# Binder substitutions against a CDC48 N-terminal subdomain

The target is a CDC48 N-terminal subdomain domain-containing protein from Thermoprotei, possibly a single domain of it.

Target sequence: MSEERSEEELPKLSIKDMLKVVPPPHLLKEGKSKKILEKRVKITYSDDIKEGHILIHPRLAEMLNIKDQLEISVKGRKRIFKAVLNDQIPEEEIRGNSQELIRYGIANNSIVVVRKHE

Starting minibinder sequence: GIEDWELNLYEDDDGVYMDFYLYRKDDSGDYEYEYYRFPAPEEALNLSDDELEEFGLLLAEYIEANQ

Structure prediction before any mutation:
């Protein structure tokens, strides 16, 4: 028999719940203004790169100041990958492991945001 | 005012977080941003893409109202 317990209503995201996640006003003063380096690029599937890694052209990496790790953001999710330089792919395209990207819900030939991972 | 925003849900070994970017133009007309990262409830992992978009709008409004 599974554990029996009284089930309260499941929490819902509301204005009150939003306030619990947002820092208090005095902490908001510590938000930073910076120029950012990001680019929307096409991502394609590849079977020749292992999970946790993304192929990126050296010129794109230089443009974005990416040396070791990059972030991919799409549909409100951020994922971190090791950058692997490859000058044989188009300059404005990145490539990732097919099974990993499928698992993340990232469609082949879709547009994602790429940034340096700090 | 706010020119744009981006909300990213992020999970690591420590828990669930939200990364939130507010984009503004500086006096020269170049984009700059305010960056926020703070803990989120675990239930946020179950939000749909549309729900995350709506949540981001609420966050942007909240932060703007407190500036």
């Amino acid at each position: 028999m599974s554990e029996e317990r009284s089930e309260e209503e499941l929490p819902k995201l509301s204005i009150k719940d939003m306030l619990k996640v947002v820092p208090p006003p005095h902490l908001l003063k510590e938000g930073k203004s910076k120029k950012i380096l990001e680019k929307r690029v096409k991502i394609t599937y590849s079977d020749d790169i292992k999970e946790g890694h993304i192929l990126i052209h050296p010129r794109l990496a230089e443009m974005l100041n990416i040396k070791d790790q990059l972030e991919i953001s799409v549909k409100g999710r951020k994922r971190i990958f090791k950058a692997v330089l490859n000058d044989q792919i188009p300059e404005e395209e990145i490539r990732g492991n097919s099974q990993e990207l499928i698992r993340y819900g990232i469609a082949n030939n879709s547009i994602v945001v790429v940034r340096k991972h700090e | 005012g706010i020119e744009d925003w981006e909300l990213n849900l992020y999970e690591d070994d420590d828990g669930v977080y939200m990364d939130f970017y507010l984009y503004r133009k500086d006096d020269s007309g170049d984009y700059e941003y305010e960056y926020y990262r703070f803990p989120a409830p675990e239930e946020a992992l179950n939000l749909s893409d549309d729900e995350l978009e709506e949540f981001g709008l609420l966050l942007a409004e909240y932060i703007e109202a407190n500036q």

All structures and effects here come from prediction rather than measurement, and real binding may differ.

## The edge strands and the second helix

How do N8A, E32K and P41N together compare with the parent, the best design so far?

Result: The mutant ranks worse and is dropped. Binder Asn8, in the first strand, hydrogen-bonds to target Ser73 and rests against Lys78, while binder Glu32 and Pro41 only graze the target. Alanine cannot make that bond, and a new lysine near target Lys34 might be repelled. The mutant has no reliable predicted placement, so these remain guesses.

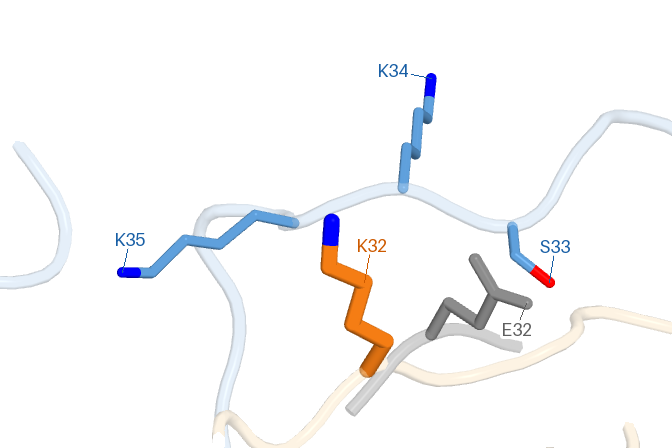
E32K near target Ser33, Lys34 and Lys35, with the old side chain gray, the new one orange and the target blue. Each close-up shows one of several predicted models, with close polar atoms joined by dashes; the description keeps to bonds found in a majority of the models.

What does E34D do in the binder's third strand?

Result: It ranks about the same, and the parent stays. Either acid only brushes target Lys32, so shortening the side chain probably costs little.

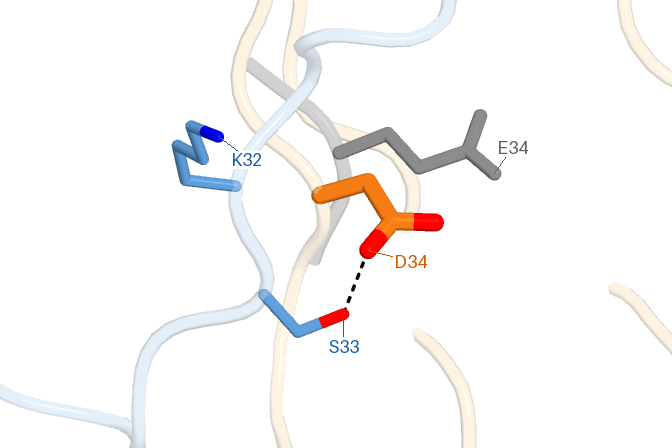
E34D beside target Lys32 and Ser33.

How do D30T, E32S and Y62F fare together?

Result: They are expected to hurt and are not kept. Binder Asp30 and Glu32 make little or no contact, but Tyr62, in the second helix, lies against target Leu19 and Val22. Phenylalanine keeps the ring and loses the hydroxyl. That loss may matter, but the mutant's placement is uncertain and no substitution is isolated.

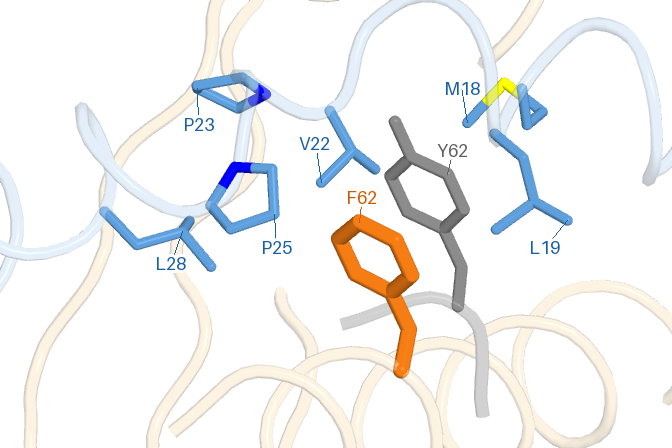
Y62F with target Leu19, Val22, Pro23 and Pro25.

What follows from E6M with E32V?

Result: This mutant ranks better and becomes the parent. Binder Glu6 formed a salt bridge with target Arg115 but sat near the like-charged Glu38. Met6 instead packs against target Ser73 and Val113, and binder Val32 settles against target Ser33. Uncharged packing may suit these spots, outweighing the lost salt bridge and a hydrogen bond lost between binder Tyr21 and target Lys78. Neither substitution can be credited alone.

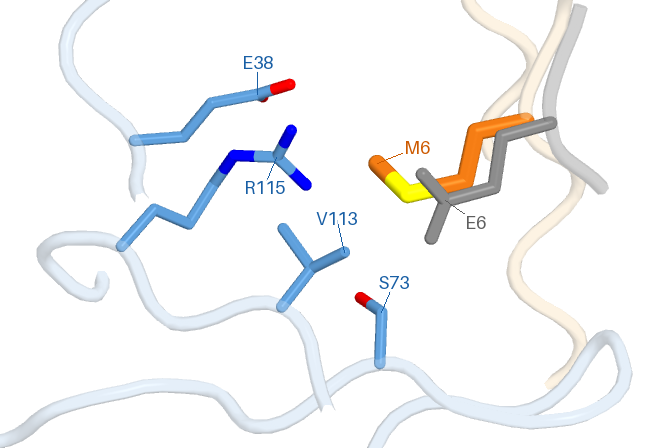
E6M among target Glu38, Ser73, Val113 and Arg115.

## The aromatic contacts

What is the effect of Y33E, Y36I and I63R?

Result: The trio is expected to reduce affinity sharply and is discarded. In the third strand, binder Tyr33 lies against target Lys34 and Ile36, and binder Tyr36 against target Leu28 and Lys29. Binder Ile63 has no steady contact. Removing both rings plausibly strips away broad packing surfaces, though no dependable complex is predicted to confirm it.

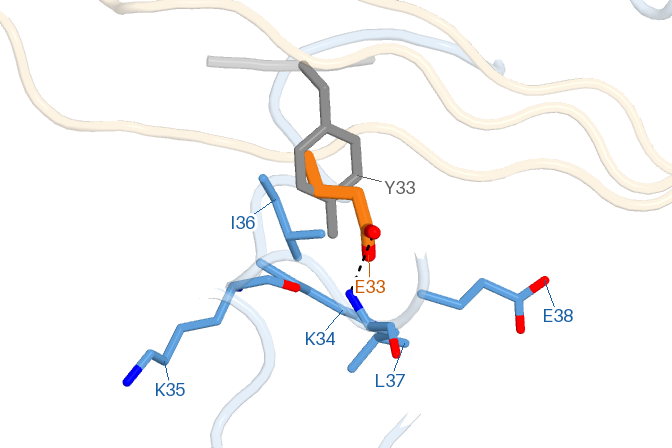
Y33E near target Lys34, Lys35 and Ile36.

How does Y62K fare alone?

Result: It ranks far worse, leaving the parent in place. Binder Tyr62 now covers target Val22 and Pro25. With lysine, the binder finds no convincing position, suggesting that a flexible, charged chain is a poor replacement for a ring on this nonpolar patch.

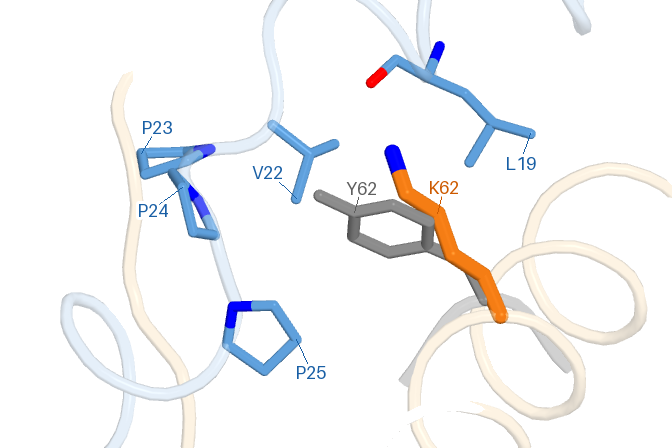
Y62K overlaid on the parent's pose, with target Leu19, Val22 and Pro25.

What happens with L9Y and Y36F?

Result: A large loss of affinity is predicted, and neither is kept. Binder Leu9 pairs its backbone with target Gly76 and Lys78 and packs against Arg77. A bulkier tyrosine might disturb that pairing, while Y36F removes a hydroxyl near target Leu28 and Lys29. The docking becomes uncertain, and either change could be responsible.

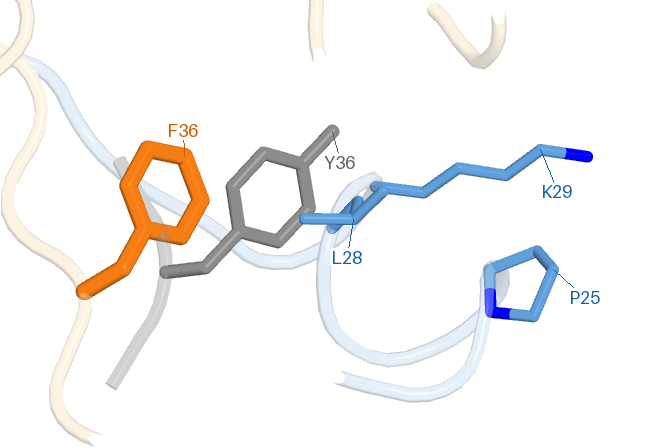
Y36F beside target Pro25, Leu28 and Lys29.

Where do Y23H, Y33M and F38Q leave the design?

Result: They rank far worse and are dropped. Binder Tyr23, in the second strand, packs against target Ile36 and hydrogen-bonds to Glu38 and Arg115. Binder Tyr33 also covers target Ile36, and binder Phe38 meets target Val22, Pro23 and Leu28. Replacing these large rings probably thins the packing, although the mutant cannot be placed reliably.

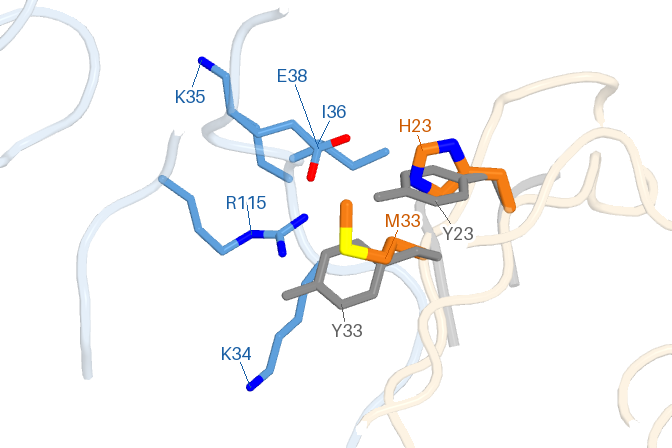
Y33M and Y23H overlaid on the parent's pose, near target Lys34, Ile36, Glu38 and Arg115.

## Around the target's Gly76 and Arg77

How do L9I and E51D compare with the parent?

Result: The pair is expected to hurt greatly and is set aside. Isoleucine branches closer to the backbone than leucine, which could disturb the fit of binder position 9 against target Gly76 and Arg77. Shortening binder Glu51 could pull it off target Ile15. With no trustworthy complex, neither explanation is established.

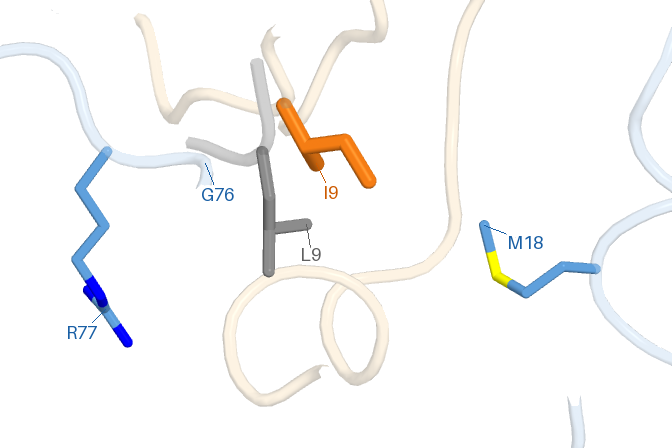
L9I near target Met18, Gly76 and Arg77.

What does L52V do?

Result: It ranks far worse, so leucine stays. Binder Leu52 reaches from the second helix to target Gly76 and Arg77, and the mutant loses a well-defined binding position. Valine is shorter and less suited to helices, so reach, helix stability or both may suffer.

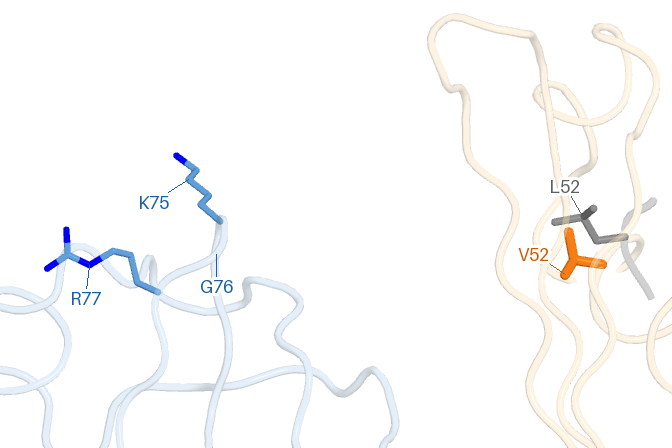
L52V facing target Lys75, Gly76 and Arg77.

## The third strand and the target's loop

What comes of D30E, E34D and Y35K together?

Result: They are expected to enhance affinity, and all three carry forward. Binder Glu34 only skimmed the target's loop, whereas Asp34 forms a salt bridge with target Lys29 and a hydrogen bond with Ser33. Binder Tyr35 paired its backbone with target Gly31, whereas Lys35 pairs with target Glu30 and forms a salt bridge to it. Binder position 30 still makes no steady contact, but binder Arg37 gains a backbone bond to target Leu28.

Complementary charges may help align strand and loop. Because E34D alone made no clear difference earlier, any benefit from it seems to depend on its surroundings.

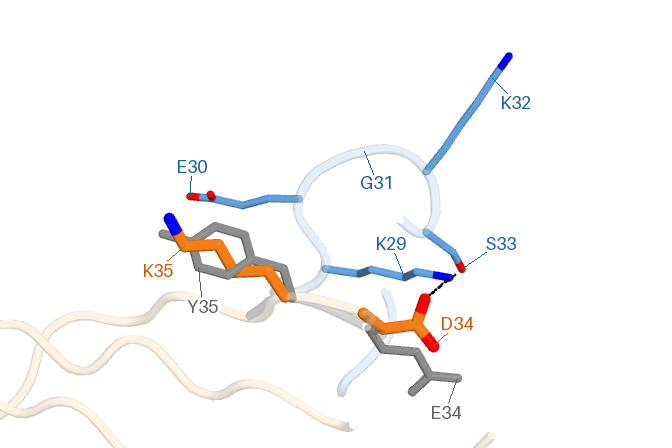
Y35K and E34D along target Lys29, Glu30, Gly31 and Ser33.

How does a mutant with D34L, D49K and E51A rank?

Result: Far worse, and the parent is retained. Leucine cannot reproduce the polar bonds of binder Asp34 to target Lys29 and Ser33. D49K puts a positive charge where binder Asp49 formed a salt bridge with target Lys75. Binder Glu51 now hardly reaches target Ile15, so the broken charge pairs are likelier causes, though the mutant's placement is unresolved.

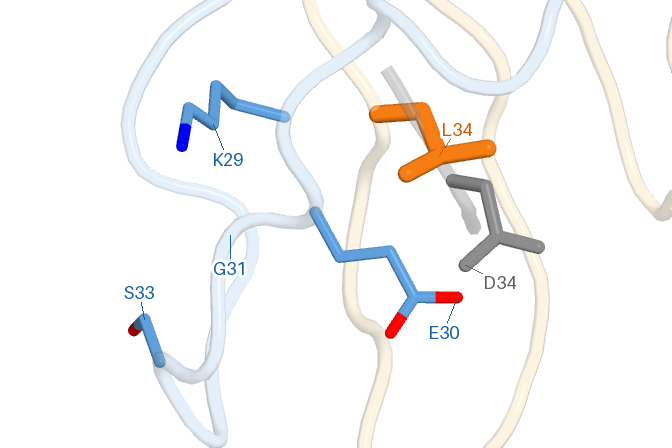
D34L near target Lys29, Glu30 and Ser33.

What do Y31F and L45V do?

Result: They are expected to reduce affinity greatly and are not adopted. Binder Tyr31 rests on target Ile36, and binder Leu45, in the first helix, just grazes target Arg77. No reliable complex emerges, and these modest contacts do not explain so large a drop.

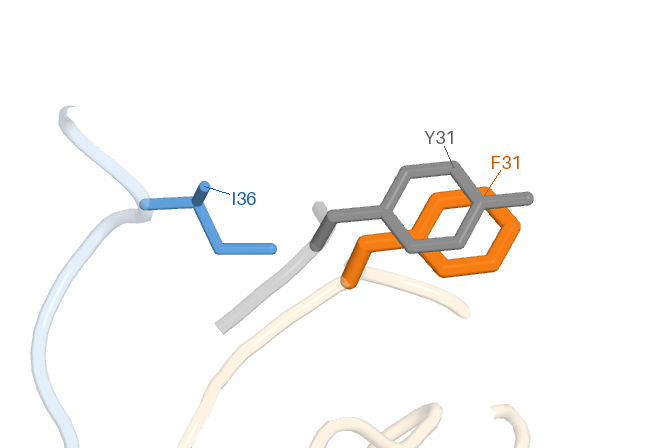
Y31F overlaid on the parent's pose, beside target Ile36.

## The first and second strands

What is the effect of F20Q?

Result: It is expected to help and enters the parent. Neither residue at binder position 20, in the second strand, touches the target steadily. Neighbouring binder Tyr21 gains a hydrogen bond to target Arg115, while binder Phe38 loses contact with target Val22. The benefit is presumably indirect, and the contacts leave its cause unclear.

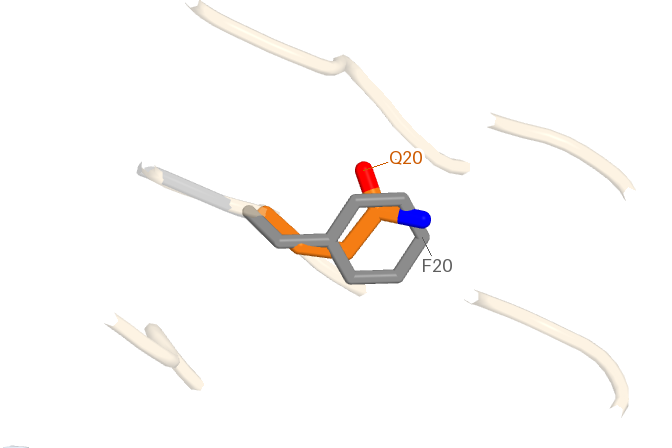
F20Q, with no target residue close enough to be drawn.

How do E3Y, N8D and A44M fare?

Result: The ranking is essentially unchanged, and the parent stays. Binder position 3 goes from no steady contact to brushing target Ile36, and binder Met44 packs against target Met18 as alanine did. Binder Asp8 keeps asparagine's hydrogen bond to target Ser73 and adds a salt bridge to Arg115, but lies near the like-charged Glu71. Attraction and repulsion may cancel.

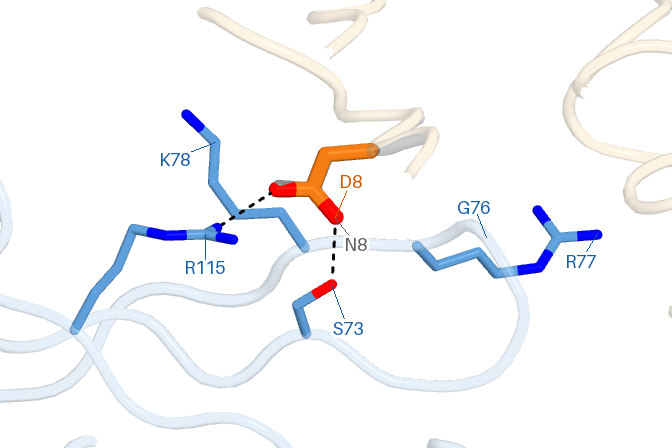
N8D with target Ser73, Lys78 and Arg115.

What does N8D do by itself?

Result: It ranks level with the parent and is not kept. Binder Asp8 again retains the bond to target Ser73 and sits between Arg115 and Glu71, while binder Met6 again loses its contact with target Ser73. An added salt bridge need not bring a net gain.

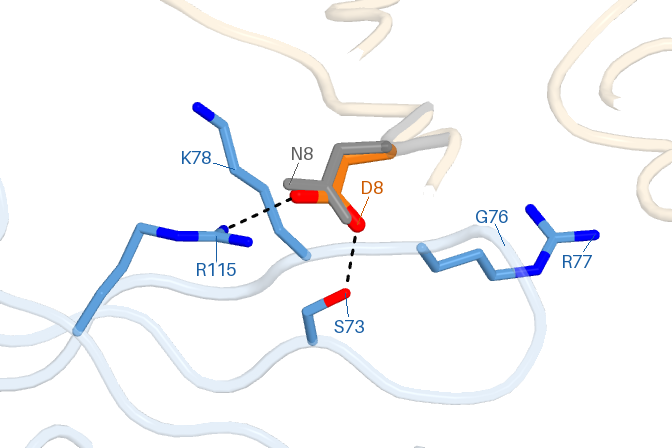
N8D alone, near target Ser73, Lys78 and Arg115.

What follows from L9Y, D19E and Y23F?

Result: This mutant ranks far worse and is discarded. Tyrosine again adds bulk where binder Leu9 pairs with the target's backbone. D19E lengthens the binder acid paired with target Lys78, and Y23F removes the hydroxyl that can bond to target Glu38. Any of these could contribute, and the binder has no dependable predicted position.

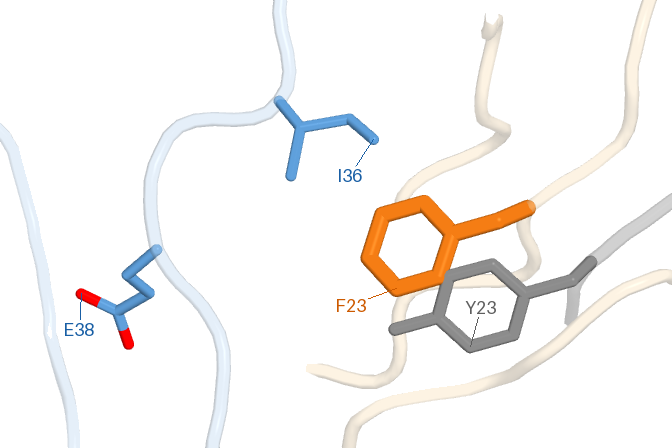
Y23F beside target Ile36 and Glu38.

## The whole interface

The best design carries E6M, F20Q, D30E, E32V, E34D and Y35K. It ranks far better than the start, and its interface is predicted with confidence.

Best design sequence: GIEDWMLNLYEDDDGVYMDQYLYRKDDSGEYVYDKYRFPAPEEALNLSDDELEEFGLLLAEYIEANQ

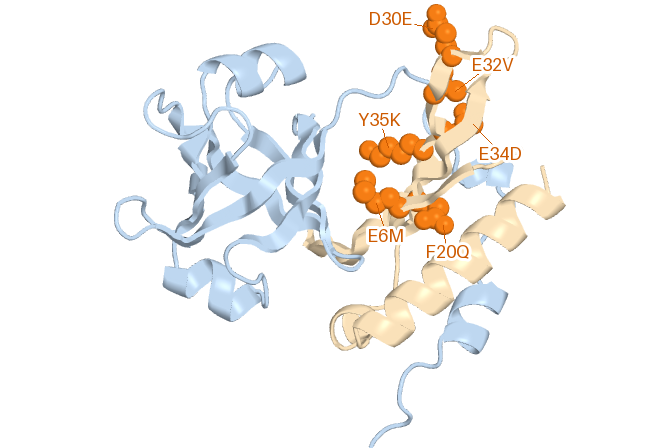
The whole complex, with the target pale blue, the binder pale orange and the side chains that differ from the start as orange spheres.

The predictions favor a binder that pairs its backbone with two stretches of the target. Binder Leu9 bonds to target Gly76 and Lys78, while binder Tyr33, Lys35 and Arg37 bond to target Lys34, Glu30 and Leu28, respectively. Matching charges accompany this pairing: binder Asp34, Asp49 and Asp19 meet target Lys29, Lys75 and Lys78, and binder Lys35 meets target Glu30. Binder position 8 accepts asparagine or aspartate as a hydrogen-bonding partner for target Ser73.

Elsewhere, the predictions favor nonpolar packing. The clearest cases are binder Leu52 against target Gly76 and Arg77, and binder Tyr62 over target Leu19, Val22 and Pro25. Support for binder Met6 and Val32, and for the rings at 23, 33, 36 and 38, comes only from combined substitutions. Away from the target, glutamine is preferred to phenylalanine at binder position 20.

The changes to avoid are shortening binder Leu52 to valine and putting lysine at 62. With less certainty about the individual causes, the predictions also disfavor reshaping Leu9, removing the aromatic rings or tyrosine hydroxyls that face the target, and breaking the charge pairs at 34 and 49.